# Reshaping a minibinder for a Pseudomonas phage tail protein

The target is a phage tail protein from Pseudomonas, or possibly one domain of it.

Target sequence: MARAALNIVGKTGEKYFMDSMGGTDVDCYRKEVGVYCVTGSQGMVPYPPEDVGWGYTLHPSESRAEVETYFQDGLLTIYVTMRGAPYDLKTIITLHILVPDLPASQNPPIVSTTSAGDPQPLGDTAES

Its binding site is a stretch of beta strands bordered by loops. Facing it is an 85-residue minibinder with three helices.

Starting binder: QSLFEYNGPRAPEMTYRQLMEVYIAMKVDFAALQLILKMLLEAGEEEADEDGVSPAEVREMLREHRRNMREMRRLMEAAKRREQQ

Predicted structure:
């Protein structure tokens, strides 16, 4: 499984921006007031032993909203309430999710270009 | 992978892959903050109600987040070099 993250627009349930180390076949929608659904994930990133992006992030304007997540049968459901009542977020929620791995045909990302295939130096001062 | 990494005199440094996992999350969070700033500006400053965040506060969050992303890229490049060895 690979890590991914995506933004859900609170008013519409639409995906705004996503980045992934694996599969990108992920969609989301607003089912009803305060209920957002995500398809194509393998669930939320669990609480890790290290403090690395997990679960969800609410932006400061939404800090009083309460969020409960549920994953069953490939469907990730996000329940949002404010003082016990279903509540559409005014802005965005960011989810940290698991997705299927890409096929092994992929080389490591070109980030830093220091993989074995690159003739670049060890990154002395040639590049900044 | 290796027991030596957790049993060393200090915590092992994160791998390039682990850092990249954090970095993609940071990119998505940054995009969210950019959209939030746009929403606030379109609503005008008249929408600065209770519990609200001002555009100036979001701009500061964006600056801090950008600095953190730059530092993360430095850590990723350092990890990449170590793993080349």
């Amino acid at each position: 499984m690979a890590r991914a993250a995506l933004n859900i627009v609170g008013k519409t349930g639409e995906k705004y921006f996503m980045d992934s180390m694996g599969g990108t076949d992920v969609d989301c929608y607003r089912k009803e007031v305060g209920v957002y659904c995500v398809t194509g994930s393998q669930g939320m990133v669990p609480y890790p032993p290290e403090d690395v992006g997990w679960g969800y992030t609410l932006h400061p304007s939404e800090s009083r909203a309460e969020v409960e997540t549920y994953f069953q049968d490939g469907l990730l459901t996000i329940y949002v309430t404010m003082r016990g009542a279903p509540y559409d977020l005014k802005t965005i929620i960011t989810l940290h999710i698991l997705v299927p791995d890409l096929p092994a045909s992929q080389n490591p990302p070109i980030v830093s270009t220091t993989s074995a295939g690159d003739p670049q130096p060890l990154g002395d001062t040639a590049e900044s | 992978q290796s027991l030596f990494e957790y049993n060393g005199p200090r915590a092992p440094e994160m791998t390039y892959r682990q850092l990249m996992e954090v970095y993609i999350a940071m990119k998505v969070d940054f995009a969210a903050l950019q959209l939030i700033l746009k929403m606030l500006l379109e609503a005008g400053e008249e929408e600065a109600d209770e519990d609200g965040v001002s555009p100036a506060e979001v701009r500061e969050m964006l600056r801090e987040h950008r600095r953190n992303m730059r530092e993360m890229r430095r850590l990723m490049e350092a990890a990449k070099r170590r793993e080349q060895q």

Helix 2 makes most of the initial contact. Binder I24 lies against target R3, D19, S20 and M21, binder V28 nestles among the strands, and binder L35 and I36 reach the area around target T91 and I92.

All structures and binding outcomes here are predictions, untested by experiment. Each variant is built from and compared with the reference, the best design so far.

## 1. E21M

E21M is expected to reduce affinity. Methionine touches target R3 and M21, as glutamate does, but the binder shifts. Losing a negative charge beside the arginine may be the cost.

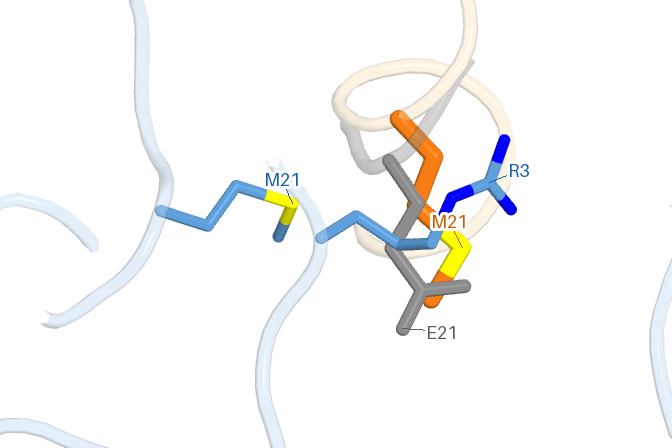
E21M beside target R3 and M21, with the old side chain gray, the new one orange and target residues blue. Each close-up shows one of several predicted models, with close polar atoms joined by dashes; the text goes by what most predictions agree on, which may be fewer bonds.

## 2. V22F, I24R, E77R

With V22F, I24R and E77R, predicted affinity is far lower. The binder moves, and position 22 trades target V52 for W54. The new R24 bonds to target D19 and the S20 backbone, while binder K27 loses its salt bridge to D19 and binder V28 leaves target M18. R77 has no lasting partner. The new ion pair may simply displace an existing one.

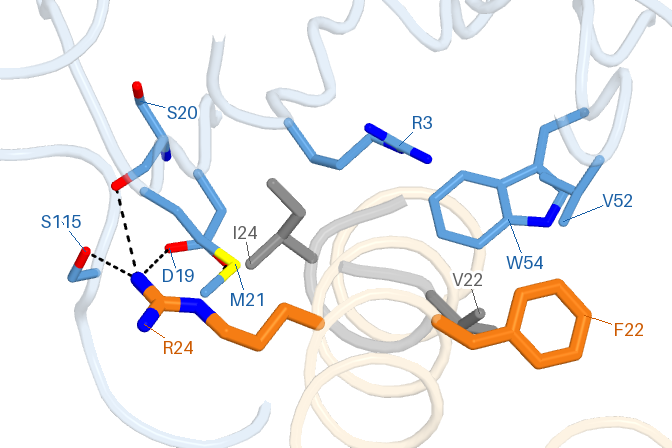
I24R and V22F near target D19, S20, M21, V52 and W54.

## 3. D29E

D29E is expected to enhance affinity. Aspartate only grazes target T57 and T94. Glutamate, in an adjusted pose, rests against T57, T94 and H96 and hydrogen-bonds to T57 and H96. An extra methylene apparently brings the same charge within reach of these polar side chains. This variant becomes the reference.

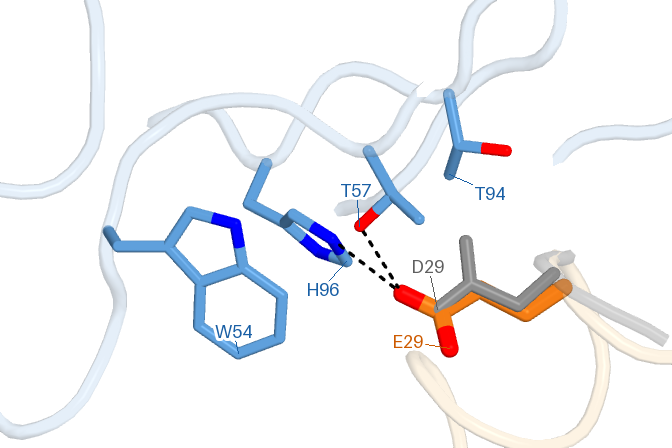
D29E with target W54, T57, T94 and H96.

## 4. E21L, I24K, F30I

E21L, I24K and F30I make binding far less likely, by the model. The variant cannot be placed reliably, so its contacts are unknown. In the reference, E21 forms a salt bridge with target R3, I24 covers target D19 to M21, and F30 meets target P119. Disturbing any of these could contribute.

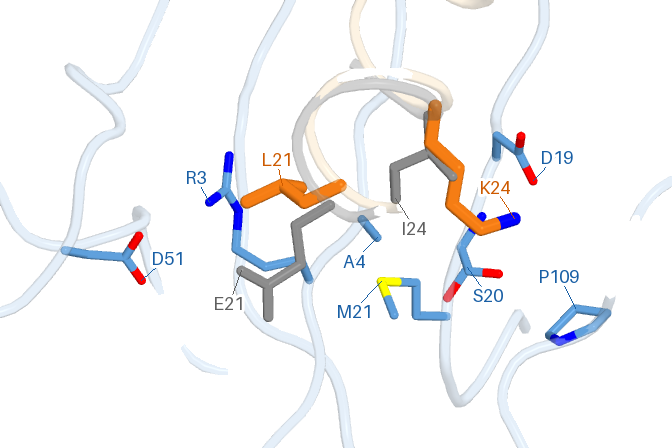
I24K and E21L, laid onto the earlier design's pose, near target R3, D19, S20 and M21.

## 5. L3A, I36R, D49I

Predicted affinity is about the same with L3A, I36R and D49I. R36 keeps target H59 and T91 but loses I92, and neither A3 nor I49 engages. As the binder shifts, its E50 pairs with target K90 and its D51 hydrogen-bonds to target S61, perhaps compensating. The reference stays, as it does after any tie.

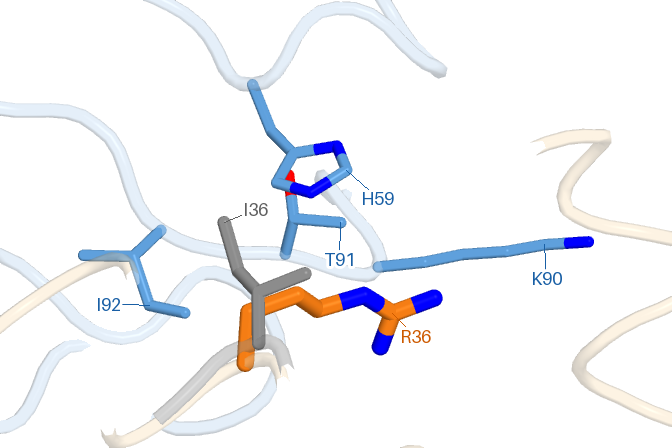
I36R among target H59, K90, T91 and I92.

## 6. L35I, I36Y, G52H

The predicted effect of L35I, I36Y and G52H is negative. The pose changes: position 35 adds target I92 to its contact with Y16, while position 36 loses I92. H52 finds no stable partner. Tyrosine's bulk may fit poorly, but the contacts do not single out a cause.

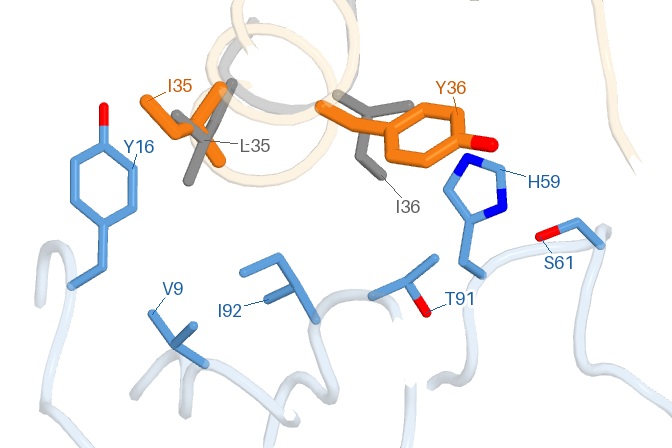
I36Y and L35I near target Y16, H59, T91 and I92.

## 7. L75F

L75F leaves predicted affinity essentially unchanged. Neither side chain at this helix 3 position makes lasting contact with the target.

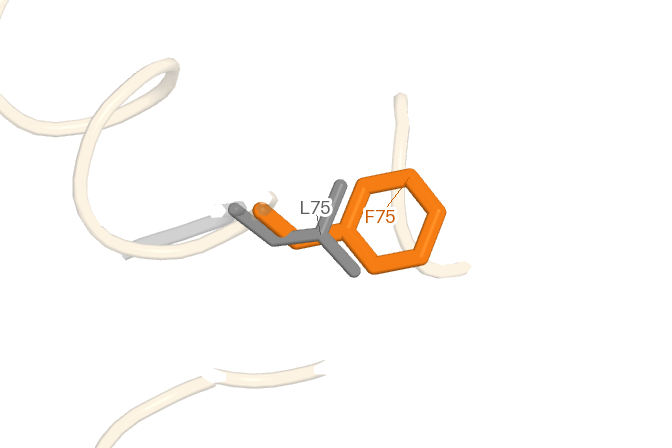
L75F, with no target residue close enough to draw.

## 8. V58L

V58L has a neutral predicted effect. Leucine is longer than valine, but from this spot on helix 3 both merely brush target H59.

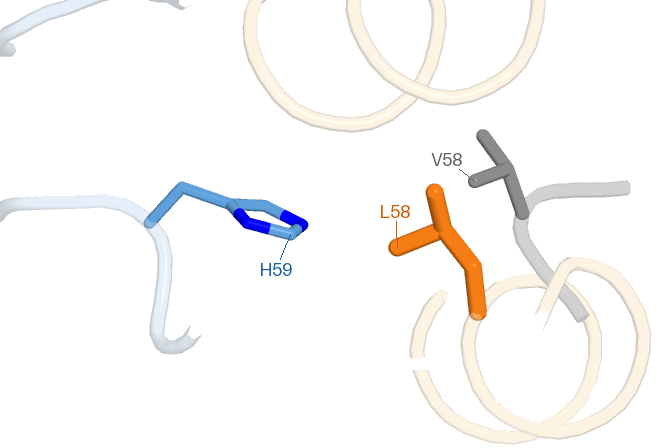
V58L beside target H59.

## 9. N7Y, R17Y, E46L

The variant with N7Y, R17Y and E46L is expected to be a stronger binder. Previously unengaged positions join the interface: Y7 on helix 1 leans against target W54 and hydrogen-bonds to it, and loop residue L46 meets target T91. Y17 keeps arginine's contact with target M21. Covering more nonpolar surface plausibly helps, though no replacement is isolated. All three enter the reference, alongside D29E.

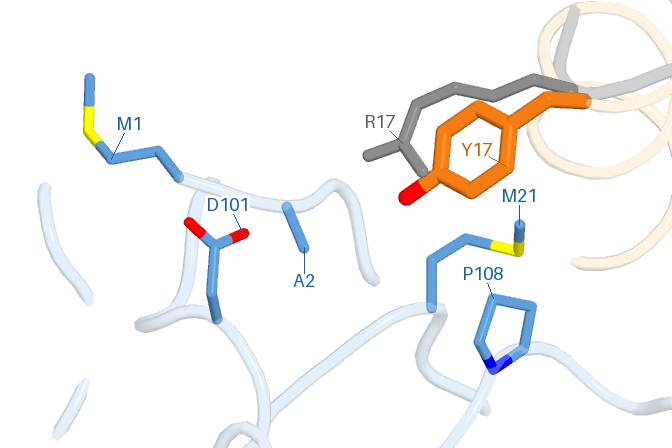
R17Y near target M1, A2, M21, D101 and P108.

## 10. V58L, E60R, K80R

Together, V58L, E60R and K80R hardly move predicted affinity. L58 now settles against target H59 and binder K27 reaches target F17, but binder L46 leaves target T91, so the changes may cancel. Neither new arginine engages the target.

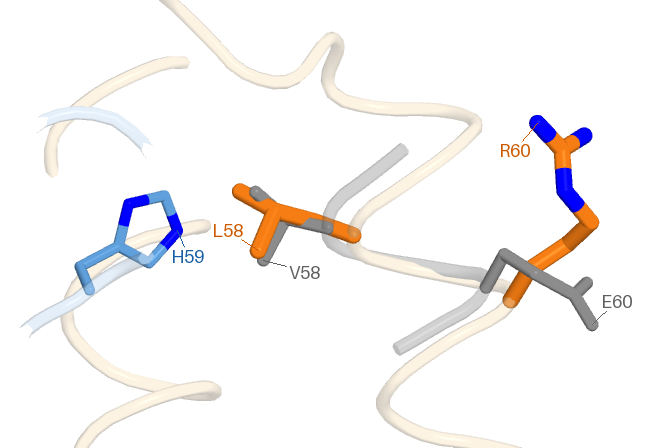
V58L and E60R with target H59.

## 11. I24W

I24W is expected to reduce affinity sharply. Tryptophan keeps target D19 and reaches I110 but gives up S20 and M21. The binder shifts, separating its Y6, Y7 and V28 from target V52, W54 and M18, respectively. The large ring seems not to fit where isoleucine does, with consequences as far away as helix 1.

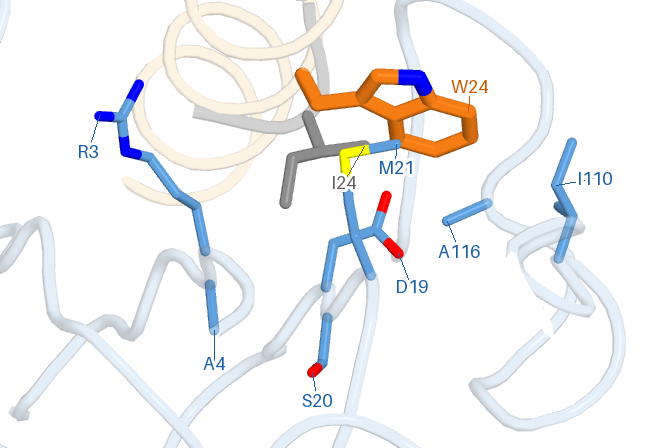
I24W among target D19, S20, M21 and I110.

## 12. G8A

With G8A, binding is about as likely as before, by the model. This helix 1 position has no steady partner in either form. Binder Q34 loses its hydrogen bond to the target Q120 backbone, apparently at little cost.

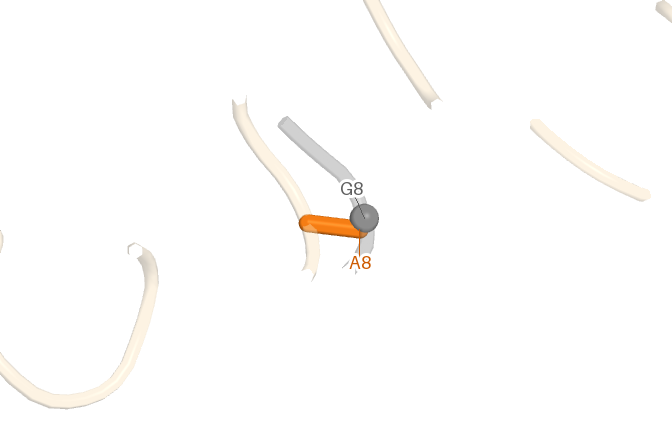
G8A, with no target residue near enough to show.

## 13. Q1F, A25E, I36M

Predicted affinity is lower with Q1F, A25E and I36M. F1 contacts target W54 while binder Y7 loses it, suggesting competition. E25 bonds to target R3 and H96, whereas alanine hardly reaches the surface, and M36 loses target I92. Links from binder Q34 to target Q120 and binder D51 to target R64 also disappear. The new contacts seem not to repay the lost ones.

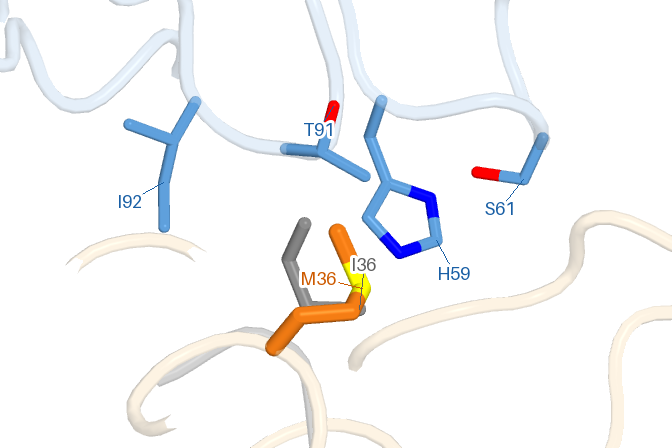
I36M near target H59, S61, T91 and I92.

## 14. L35V, E47Q, V58A

L35V, E47Q and V58A are expected to leave affinity much as it is. The smaller V35 still reaches target Y16 and I92, and positions 47 and 58 surrender only glancing contacts. Binder Y6 and L46 lose target V52 and T91 with no evident penalty.

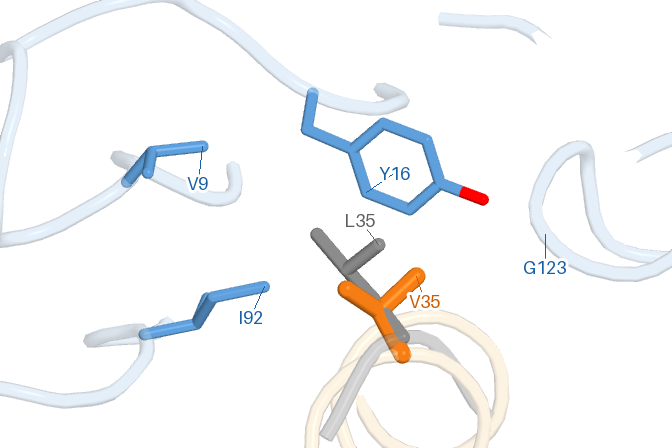
L35V with target V9, Y16, I92 and G123.

## 15. L3V, Y7R, E29M

L3V, Y7R and E29M are expected to give a weaker binder. Positions 3 and 7 release the patch formed by target G53 and W54. M29 still lies against target T57, T94 and H96, but without glutamate's hydrogen bonds. The binder moves and also loses bonds to target Q120 and R64. Both helix 1 packing and polar bonding may matter.

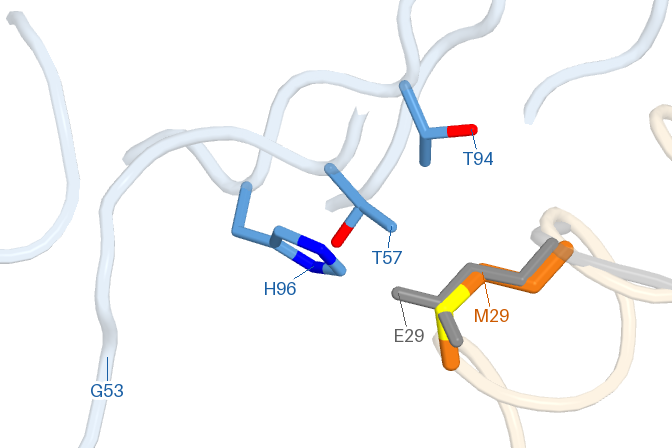
E29M facing target T57, T94 and H96.

## 16. Y6H, A48S, R70K

The predicted effect of Y6H, A48S and R70K is negligible. The smaller H6 ring keeps target V52 but not P49, while binder M39 gains target T91. S48, like alanine, only skims target K90, and position 70 remains unengaged.

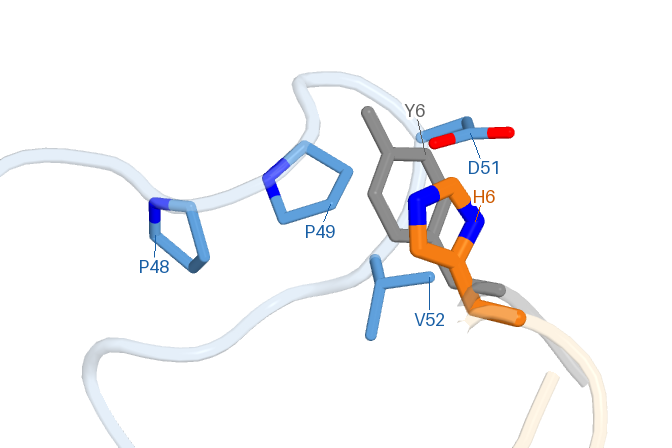
Y6H beside target P48, P49, D51 and V52.

## 17. Y7N, E29Q, V58L

Carrying Y7N, E29Q and V58L, the design is less likely to bind, by the model. N7 exchanges tyrosine's hold on target W54 for a hydrogen bond to the G53 backbone. Q29 still bonds to target T57 and H96 but loses packing against T57 and T94. In the altered pose, binder V22 gains target W54 and binder Q34 loses its bond to target Q120. Since V58L alone is neutral in variant 8, positions 7 and 29 are the likelier causes.

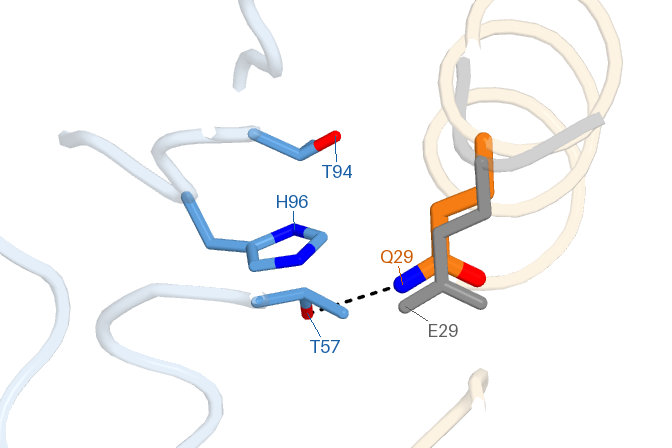
E29Q with target T57, T94 and H96, the old binder laid onto the new pose.

## 18. Q1E, A48S, V53E

Predicted affinity holds roughly steady with Q1E, A48S and V53E. Loop residue E53 loses target S61 but adds a hydrogen bond to H59, possibly offsetting bonds lost elsewhere to target Q120 and R64. Positions 1 and 48 remain peripheral.

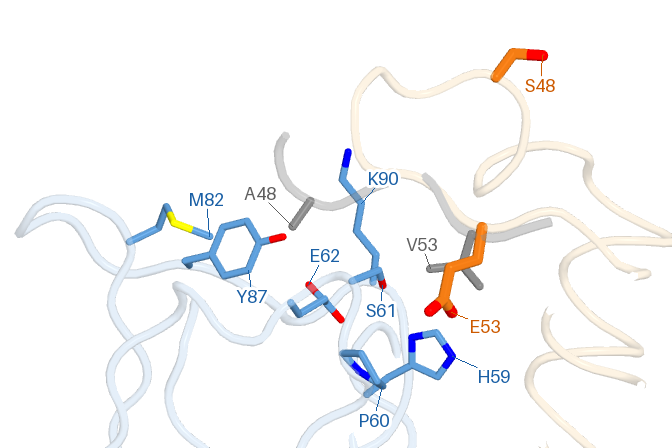
V53E and A48S near target H59, P60, S61 and K90.

## 19. I36M

I36M alone makes little difference to predicted affinity. Flexible and nonpolar, methionine preserves isoleucine's contacts with target H59, T91 and I92, although binder Q34 and L46 lose their links to target Q120 and T91. This suggests that the decline in variant 13 involves Q1F, A25E or both.

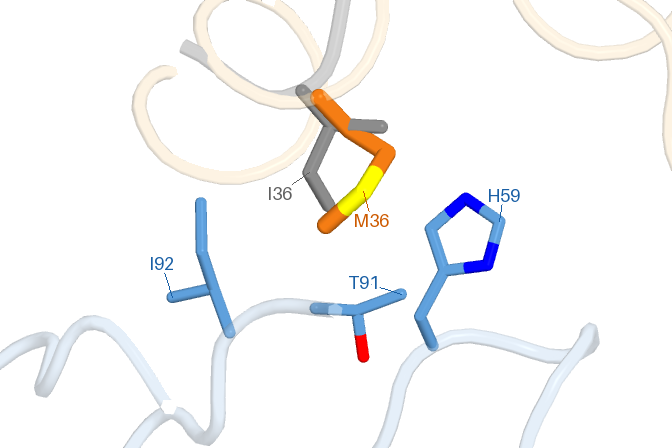
I36M against target H59, T91 and I92.

## The final design

The best design is variant 9, which carries N7Y, R17Y, D29E and E46L. Its predicted affinity is higher than the starting binder's, and its interface is modelled with confidence.

Final binder: QSLFEYYGPRAPEMTYYQLMEVYIAMKVEFAALQLILKMLLEAGELEADEDGVSPAEVREMLREHRRNMREMRRLMEAAKRREQQ

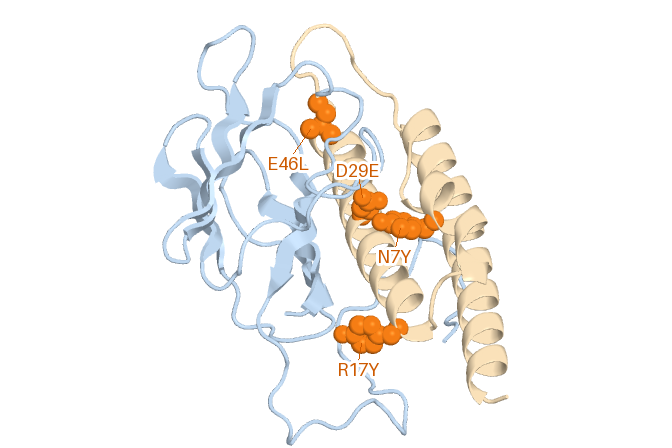
The final complex, with the target pale blue, the binder pale orange and side chains that differ from the start as orange spheres.

## What this target wants from a binder

The predictions favor a helix 2 with compact nonpolar side chains at the heart of the interface. Binder V28, never replaced, sits among target A5, L6 and F17 to D19, with a backbone hydrogen bond to target N7. Binder I24 covers target D19 to M21, and every variant that replaces it fares far worse, although only tryptophan is tested alone.

Around this core, they favor polar groups that reach their partners: glutamate at binder position 29 for target T57 and H96, and glutamate at 21 beside target R3. The final model also pairs binder K27 with target D19, and the binder's acidic loop, D49 to D51, with target R64.

Toward the edges, the favored combination has tyrosine at binder position 7 against target W54, tyrosine at 17 and leucine at 46, though the leucine's contact appears dispensable. Binder positions 35 and 36 accept other modest nonpolar side chains, valine and methionine respectively, near target I92.

The predictions argue against bulk, and possibly positive charge, at binder position 24, against removing the acid at 21, and against giving up Y7 and E29 together. Replacements away from the interface offer little, and a new contact is worth judging by what it displaces.